Side-chain replacements in a minibinder against a glutamate--tRNA ligase family protein

The target, a glutamate--tRNA ligase family protein from Bacilli (possibly a single domain), had this sequence: GGEPYTIRMRVPENVTYEFEDLVRGPVTFESKDIGDWVLVKANGIPTYNYAVVLDDHFMEISHVFRGEEHLSNTPKQMMIFDAFGWEYPRFGHMTLIIN

The 94-residue starting binder was: GLRLRIDFEIRDRNGRVLAEFSVVLPDANAGIVVRIPKVNVERARVETIGPNRLRLILETDDDPDPPPPDPVDQVVVFIELDDDGSLNIRIKLR

Folding the sequences together gives this model.
Amino acid sequence: GGEPYTIRMRVPENVTYEFEDLVRGPVTFESKDIGDWVLVKANGIPTYNYAVVLDDHFMEISHVFRGEEHLSNTPKQMMIFDAFGWEYPRFGHMTLIIN
Amino acid sequence: GLRLRIDFEIRDRNGRVLAEFSVVLPDANAGIVVRIPKVNVERARVETIGPNRLRLILETDDDPDPPPPDPVDQVVVFIELDDDGSLNIRIKLR
């Protein structure tokens, strides 16, 4: 392209994102609580959630267990998987004190 | 510094522990790959069992008489712990 630009994920209105977390049980996020967000930066580098989805997909990851601080990233990652028609891994979010 | 201990349990469909072992990660940027001999794992679960300690449970779907391990049939567990304590455990079952 001629000039730098970002690629943004448009969040659909009135959508509920839900999944069965392997640790916490059912988890729900409403689209109204997830604003539009940047998918690819102007310099062409994927943002964190996009990079994670790409890595997990191409590594054929079936299960992801991570700290609860990552819980709110899940709907953003689900949007990316959905956009590519890819299956989600199973997610589990833990409460763990490290440090 | 702090350490993270991960207790691995391989269980049959009835919850019986078939094998167990532990790995310990250092308290700084650490990444390890754990390769587990061929096991037909259907499900993975995690339990937090204390500060800096968790149990990773891999449940098999059958039969205690599996063929010898094959690299393409190994369960692979990628574990990353960064210096701010962010933990990510990713499992490939295929």
């Amino acid at each position: 392209g001629g000039e730098p630009y970002t690629i943004r994920m448009r969040v659909p209105e009135n959508v509920t994102y839900e999944f069965e977390d392997l640790v916490r049980g059912p988890v729900t996020f409403e689209s109204k609580d997830i604003g539009d967000w940047v998918l690819v930066k102007a310099n062409g580098i994927p943002t964190y959630n996009y990079a994670v989805v790409l890595d997990d997909h191409f590594m054929e990851i079936s299960h992801v267990f991570r700290g609860e601080e990552h819980l709110s990233n899940t709907p953003k990652q689900m949007m990316i998987f959905d956009a590519f028609g890819w299956e989600y891994p199973r997610f589990g979010h833990m409460t763990l004190i490290i440090n | 510094g702090l350490r993270l201990r991960i207790d691995f349990e391989i269980r049959d469909r009835n919850g019986r522990v078939l094998a167990e072992f532990s790995v310990v990660l250092p308290d700084a940027n650490a990444g390890i790959v754990v390769r587990i001999p061929k096991v037909n794992v259907e499900r993975a679960r995690v339990e937090t069992i204390g500060p800096n300690r968790l149990r990773l449970i891999l449940e098999t779907d059958d039969d205690p008489d599996p063929p010898p391990p094959d690299p393409v049939d190994q369960v692979v567990v990628f574990i990353e712990l960064d210096d701010d304590g962010s933990l990510n455990i990713r499992i490939k079952l295929r």

The site centred on the target strand from Ser62 to Gly67. Binder residues 87, 89 and 91 paired with it through backbone hydrogen bonds, joining the two proteins edge to edge. Side chains covered target Phe65 and Met94, with Met59 and Ile61 on one flank and the Leu96 to Ile98 loop on the other. All structures and binding effects here were computed, not measured, and may be mistaken. Each variant was compared with the reference, the best design up to that point.

The first variant was A44E/T48Y/I89F/L93T. Binder Ala44 had rested on target His63 and Phe65, Thr48 on target Leu96, Ile89 on target Phe65, and Leu93 on target Ser62 and His63. The result was a large predicted loss, with no reliable binding arrangement. A carboxylate and a bulkier ring beside the target's phenylalanine were plausible causes, though no replacement could be singled out.

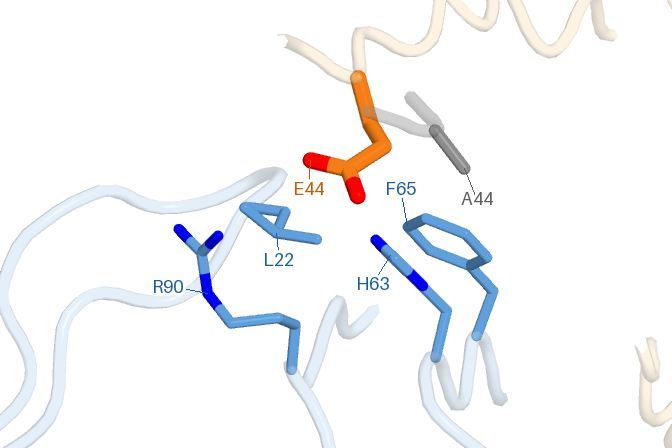
A44E, overlaid on the reference pose, near target Leu22, His63, Phe65 and Arg90, with the old side chain gray, the new one orange and target residues blue. Only one of the repeated predictions is pictured each time, with dashes for its possible hydrogen bonds; a bond that most other predictions lack is treated as absent in the text.

In V39K/T60L/L87V/N88T, the first two positions lay off the interface. Binder Leu87 had packed against target Met94, while Asn88 grazed target Val64, Phe65 and Arg66. This set was expected to hurt badly. Val87 moved onto target Leu96 and Ile98, and Thr88 met target Arg66, but binder Leu56 left target Phe65 and binder Arg90 left target Met59. That lost packing may have outweighed the additions.

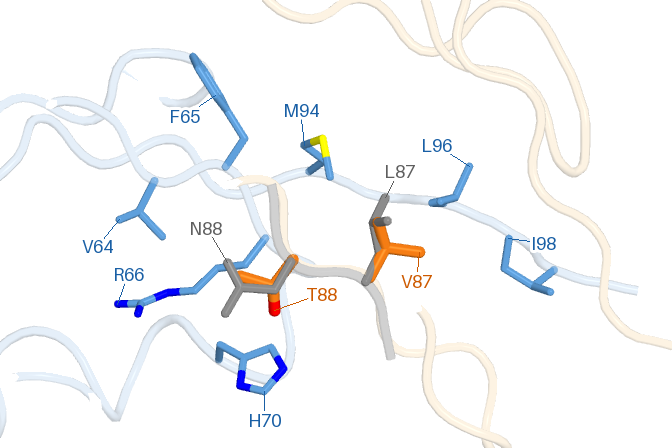
L87V and N88T with target Val64, Phe65, Arg66, His70, Met94, Leu96 and Ile98.

L2Y/L81V/D83Y/N88E altered binder Leu81, which lay against target Ile98, the lightly engaged Asn88, and two loop residues without steady contacts. A large loss was predicted, and the complex could not be modelled with confidence. Shortening Leu81 may have uncovered hydrophobic surface, and a glutamate near target Arg66 evidently did not rescue the combination.

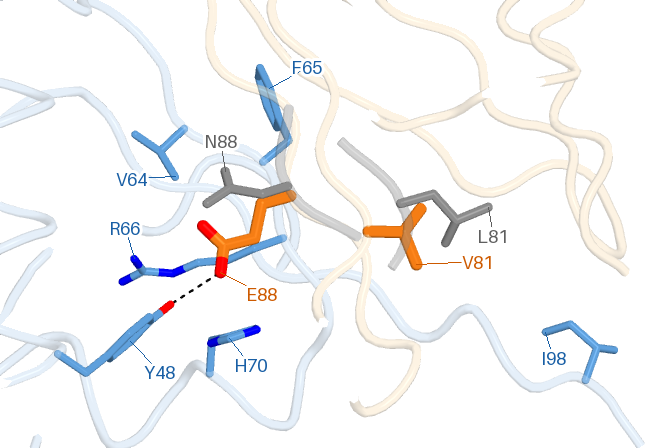
N88E and L81V near target Tyr48, Val64, Phe65, Arg66, His70 and Ile98.

D83P/N88V paired a change at binder Asp83, a loop residue clear of the target, with one at Asn88, on the fringe of target Arg66. The predicted loss was large. Val88 packed against target Arg66 and His70, but binder Leu87 came off target Met94. Proline restricts the backbone and may have distorted the loop leading into the pairing strand.

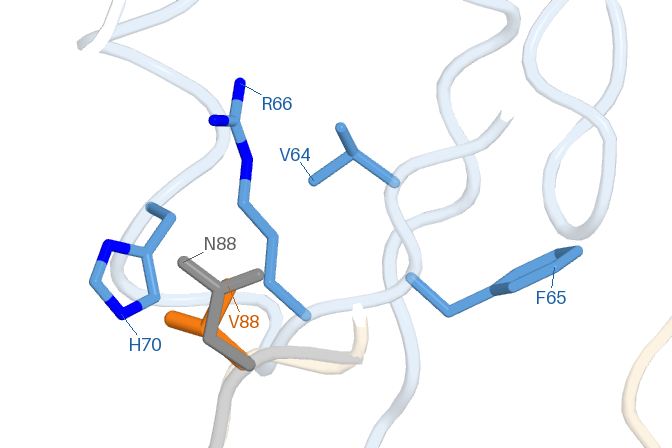
N88V beside target Val64, Phe65, Arg66 and His70.

Next came L4V/V46I/N88E/I89M. Binder Val46 had covered target Phe65 and Met94, and Ile89 had shared that phenylalanine. Leu4 only brushed target Leu96 and Ile98, and Asn88 the target strand. Together these were expected to hurt severely, and no dependable pose emerged. Both replacements next to target Phe65 stayed hydrophobic, so shape may have mattered there, although the other two could have been responsible.

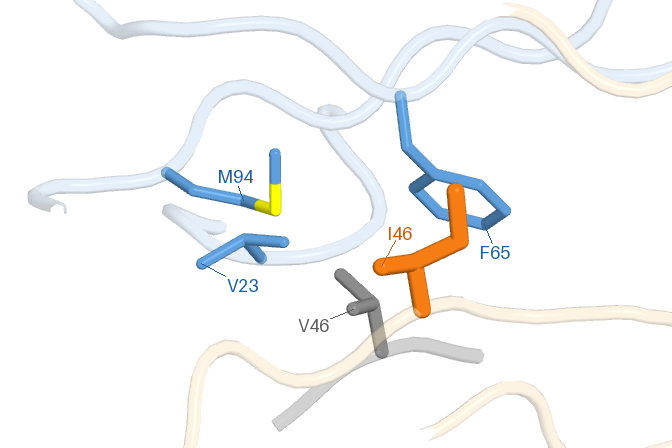
V46I, overlaid on the reference pose, with target Val23, Phe65 and Met94.

L2F/N52E/D84H/I89R involved two binder residues with backbone hydrogen bonds, Asn52 to target Ile97 and Ile89 to target Phe65. Leu2 and Asp84 had no lasting contacts. The variant gave a large predicted loss. The binder adopted another pose, in which none of the new residues held the target. Arginine probably suited the hydrophobic surroundings of position 89 poorly, since burying its charge would be costly.

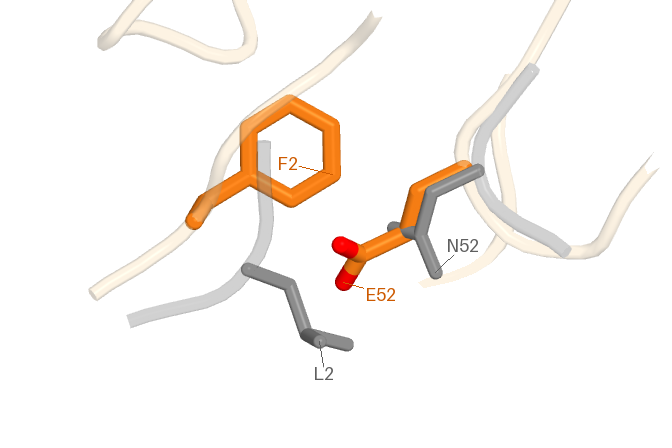
N52E and L2F, with the old binder overlaid on the new pose and no target residue near enough to draw.

F78I/D83S/R90Q/K92Q addressed the other flank. Binder Phe78 and Arg90 had both lain over target Met59 and Ile61, and Arg90 and Lys92 had formed salt bridges to target Asp56 and Glu60, respectively. Asp83 was uninvolved. Predicted binding fell sharply, leaving no credible pose. Glutamine can hydrogen-bond but cannot supply a positive charge, so losing the salt bridges was a likely contributor.

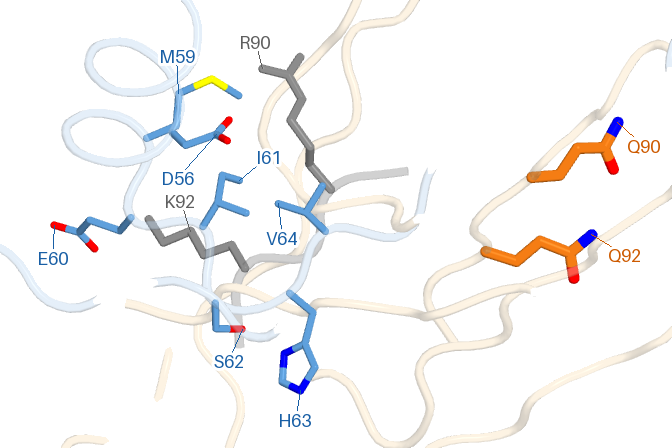
R90Q and K92Q, overlaid on the reference pose, with target Asp56 and Met59 through Val64.

V46E/F78Y/L81I/R90F changed the binder's cover for target Phe65 and Met94 (Val46), Met59 and Ile61 (Phe78 and Arg90), and Ile98 (Leu81). It too was expected to hurt greatly, and its placement was uncertain. Glu46 would put a charge against a hydrophobic patch, while Phe90 would leave target Asp56 without its partner. Either might have sufficed.

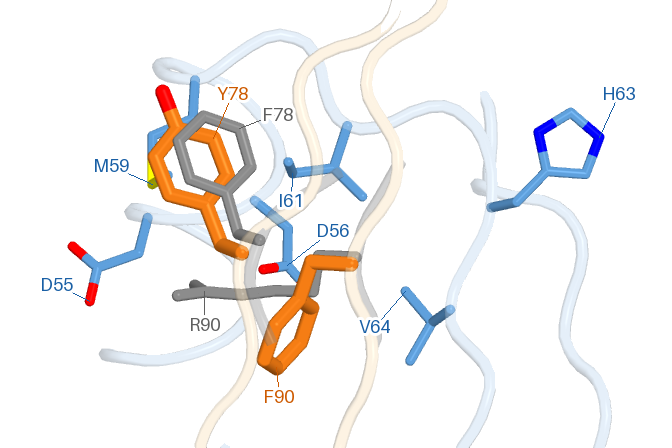
R90F and F78Y near target Asp55, Asp56, Met59, Ile61, His63 and Val64.

V17I/L87V combined a change at binder Val17, away from the interface, with one at Leu87, which touched target Met94 and hydrogen-bonded to target Gly67. This brought a predicted gain and became the reference. Val87 kept the backbone bond and packed against target Leu96 and Ile98. Valine favors strands, and its compact branch plausibly fitted this corner, though Ile17 may have contributed. The earlier loss involving L87V therefore probably came from its companions.

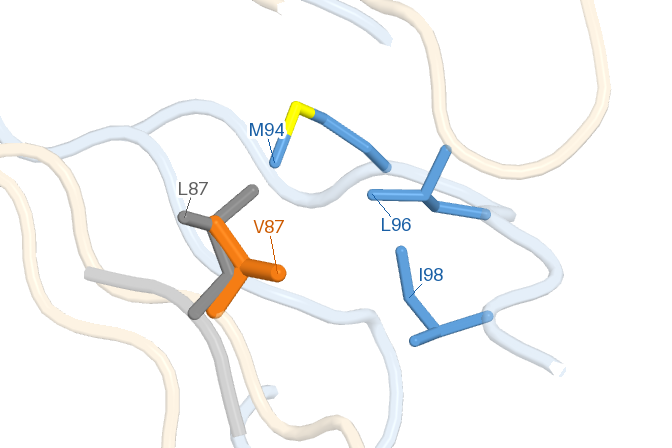
L87V with target Met94, Leu96 and Ile98.

On that new background, E20R/N88V replaced binder Glu20, which made no steady contact, and Asn88, which skimmed the target strand. A large predicted loss followed. Val88 packed against target Arg66 and Arg20 stayed clear of the target, so the contacts did not explain the result.

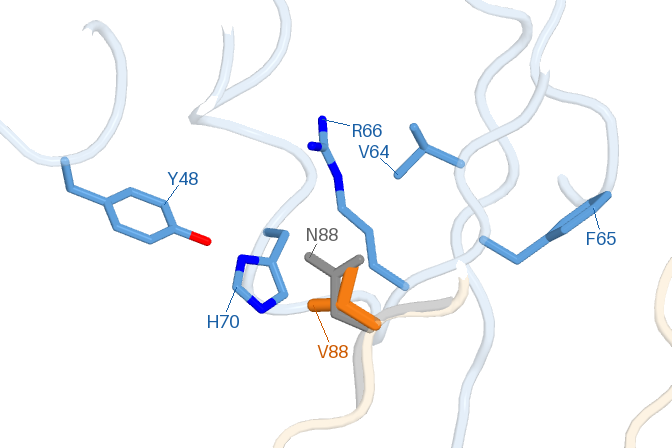
N88V among target Tyr48, Val64, Phe65, Arg66 and His70.

G50A/N88V joined the same Asn88 replacement to one at binder Gly50, which just reached target Leu96. The pair was expected to hurt considerably. Val88 met target Arg66 and His70, but Ala50 made no contact. Binder Thr48 lost its hydrogen bond to the backbone of target Thr95, and Asn52 its hold on target Ile97 and Ile98. Glycine may have permitted a backbone shape that kept these neighbors in place.

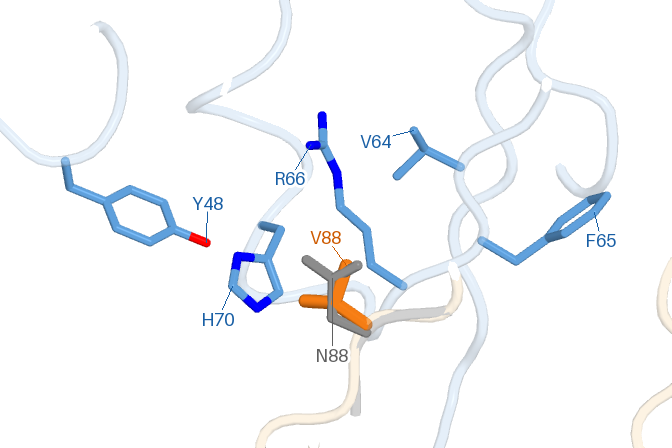
N88V and the surrounding target Tyr48, Val64, Phe65, Arg66 and His70.

In R45N/I91V, binder Arg45 had been marginally in contact with target Phe65. Ile91 had hydrogen-bonded to target Ser62 and His63 and packed against His63 and Phe65. Predicted binding was essentially unchanged, and the reference stayed. Val91 reproduced those contacts, while Asn45 only grazed target Leu22, Val23 and Phe65. Isoleucine's extra carbon seemed dispensable here.

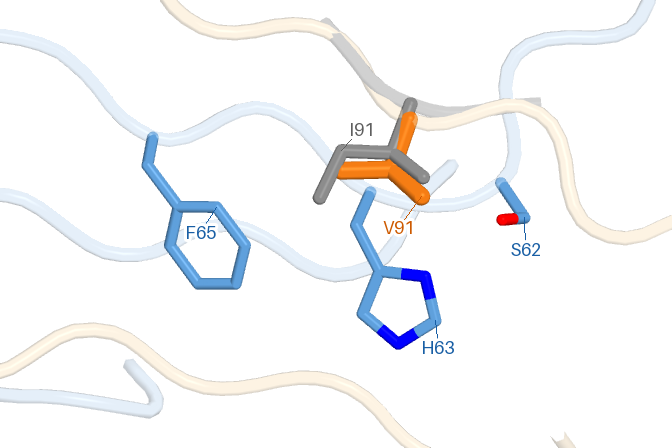
I91V with target Ser62, His63 and Phe65.

P69D/F78W/N88V/L93V changed binder Pro69, outside the interface, Phe78 on target Met59 and Ile61, the peripheral Asn88, and Leu93 on target His63. The combination was expected to help, and all four were carried forward. Trp78 kept the same partners, Val88 packed against target Arg66 and His70, and Val93 added a backbone hydrogen bond to target Ser62. The valines may have steadied the pairing strand. However, N88V had also appeared in three large losses, so its effect apparently depended on the accompanying changes.

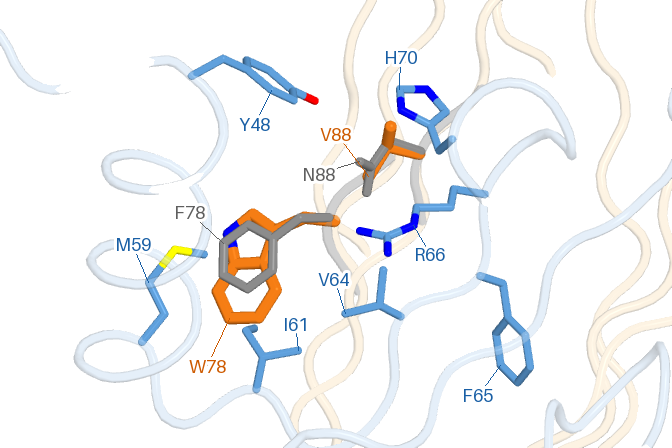
F78W and N88V with target Tyr48, Met59, Ile61, Val64, Phe65, Arg66 and His70.

A19R/I32K/Q74E/W78F put charges at three binder positions without steady target contacts and reverted Trp78, which covered target Met59 and Ile61. It yielded a further predicted gain and became the reference. Phe78 covered the same residues, the new charges stayed off the target, and binder Val93 lost its bond to target Ser62. The contacts offered no explanation for the gain, but tryptophan was evidently not required.

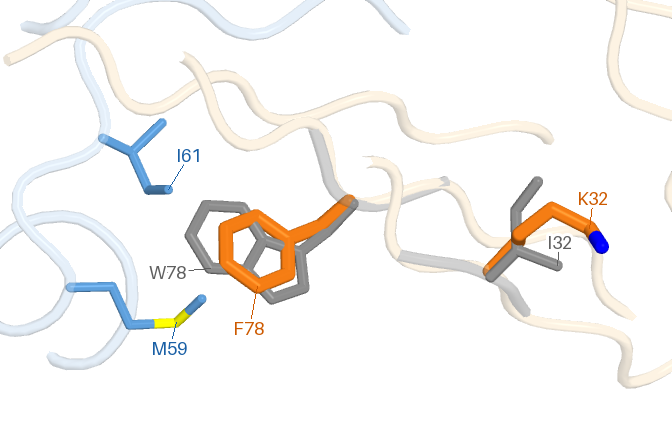
W78F and I32K, shown with target Met59 and Ile61.

I89Y/R90V altered the middle of the pairing strand, where binder Ile89 held target Phe65 and Arg90 bridged to target Asp56 across Met59, Ile61 and Val64. The prediction was a large loss. The binder shifted, putting Tyr89 on target Leu96 and Ile98 and Val90 on target Arg66. Binder Leu4 and Glu80 gained contacts, while Thr48, Phe78 and Ser86 lost some. A bulky ring and a missing salt bridge probably unsettled the strand alignment.

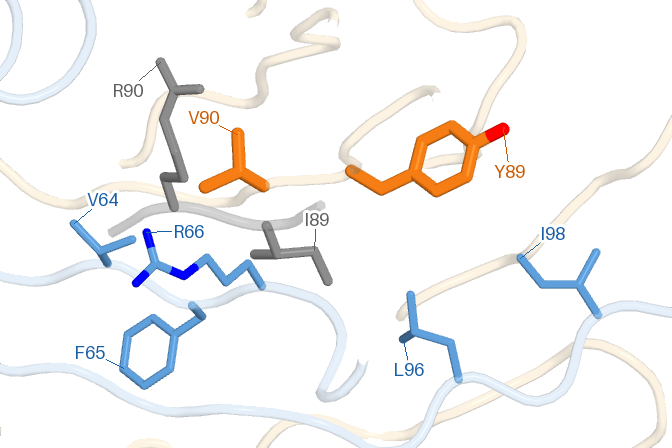
R90V and I89Y, with the old binder overlaid on the new pose, near target Val64, Phe65, Arg66, Leu96 and Ile98.

In L4A/G50A/R53K/V87I, the first three binder residues had lightly touched target Leu96. Val87 had nestled among target Met94, Leu96 and Ile98 while bonding to Gly67. These replacements were expected to hurt markedly. The light contacts vanished, and Ile87 lost the backbone bond and only brushed the target. Binder Ala44 moved from target His63 to Leu22, Val46 left target Phe65, and Thr48 again lost its bond to target Thr95. Since leucine had been accommodated at 87, size alone was an unlikely cause, and isoleucine's shape or Ala50 may have been to blame.

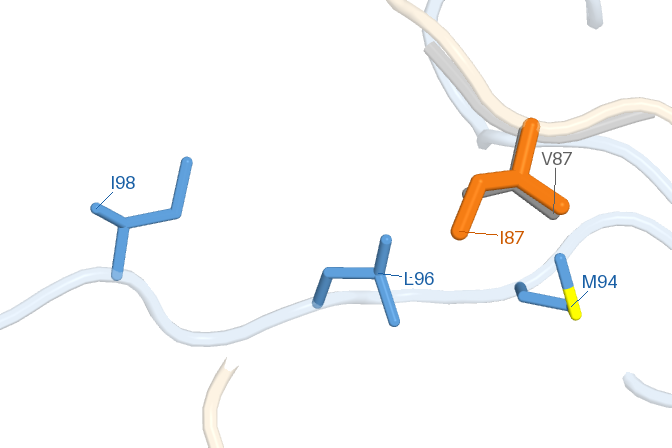
V87I beside target Met94, Leu96 and Ile98.

V87Y/R90M replaced binder Val87, in that same hydrophobic corner, and Arg90, the partner of target Asp56. The predicted loss was large, with no trustworthy pose. Tyrosine was probably too bulky for the corner, and methionine could mimic arginine's aliphatic stem but not its charge.

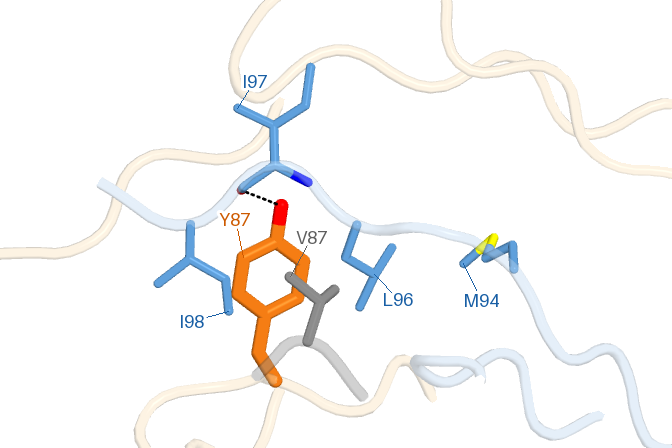
V87Y near target Met94, Leu96, Ile97 and Ile98.

The best design thus carried V17I/A19R/I32K/P69D/Q74E/L87V/N88V/L93V. It had a confidently modelled interface and represented a large predicted gain over the start.

Its sequence was: GLRLRIDFEIRDRNGRILREFSVVLPDANAGKVVRIPKVNVERARVETIGPNRLRLILETDDDPDPPPDDPVDEVVVFIELDDDGSVVIRIKVR

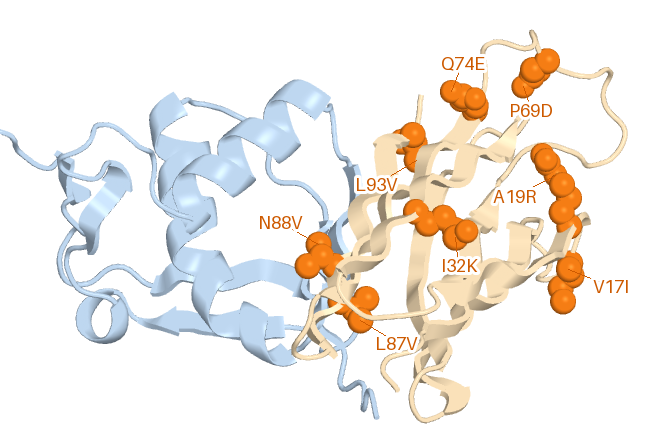
The whole final complex, with the target pale blue, the binder pale orange and side chains differing from the start as orange spheres.

Overall, the predictions favored a binder strand paired with target Ser62 to Gly67, bearing modest aliphatic side chains: valine at 87, isoleucine at 89, and isoleucine or valine at 91. Together with binder Ala44, Val46, Leu54 and Leu56, these covered the surface around target Phe65 and Met94. On one flank, the preferred designs kept an aromatic residue at 78 over target Met59 and Ile61, and positive charges at 90 and 92 facing target Asp56 and Glu60. On the other, they kept binder Thr48, Gly50 and Asn52 along the target's Thr95 to Asn99 loop. Valine at 88 fitted against target Arg66 and His70 but was no guarantee of a gain.

The predictions disfavored variants with acidic residues at 44 or 46, a ring at 87, alanine at 50, or any of the tested replacements of Ile89 or Arg90. Because replacements always came in groups, these preferences remain inferences about individual positions.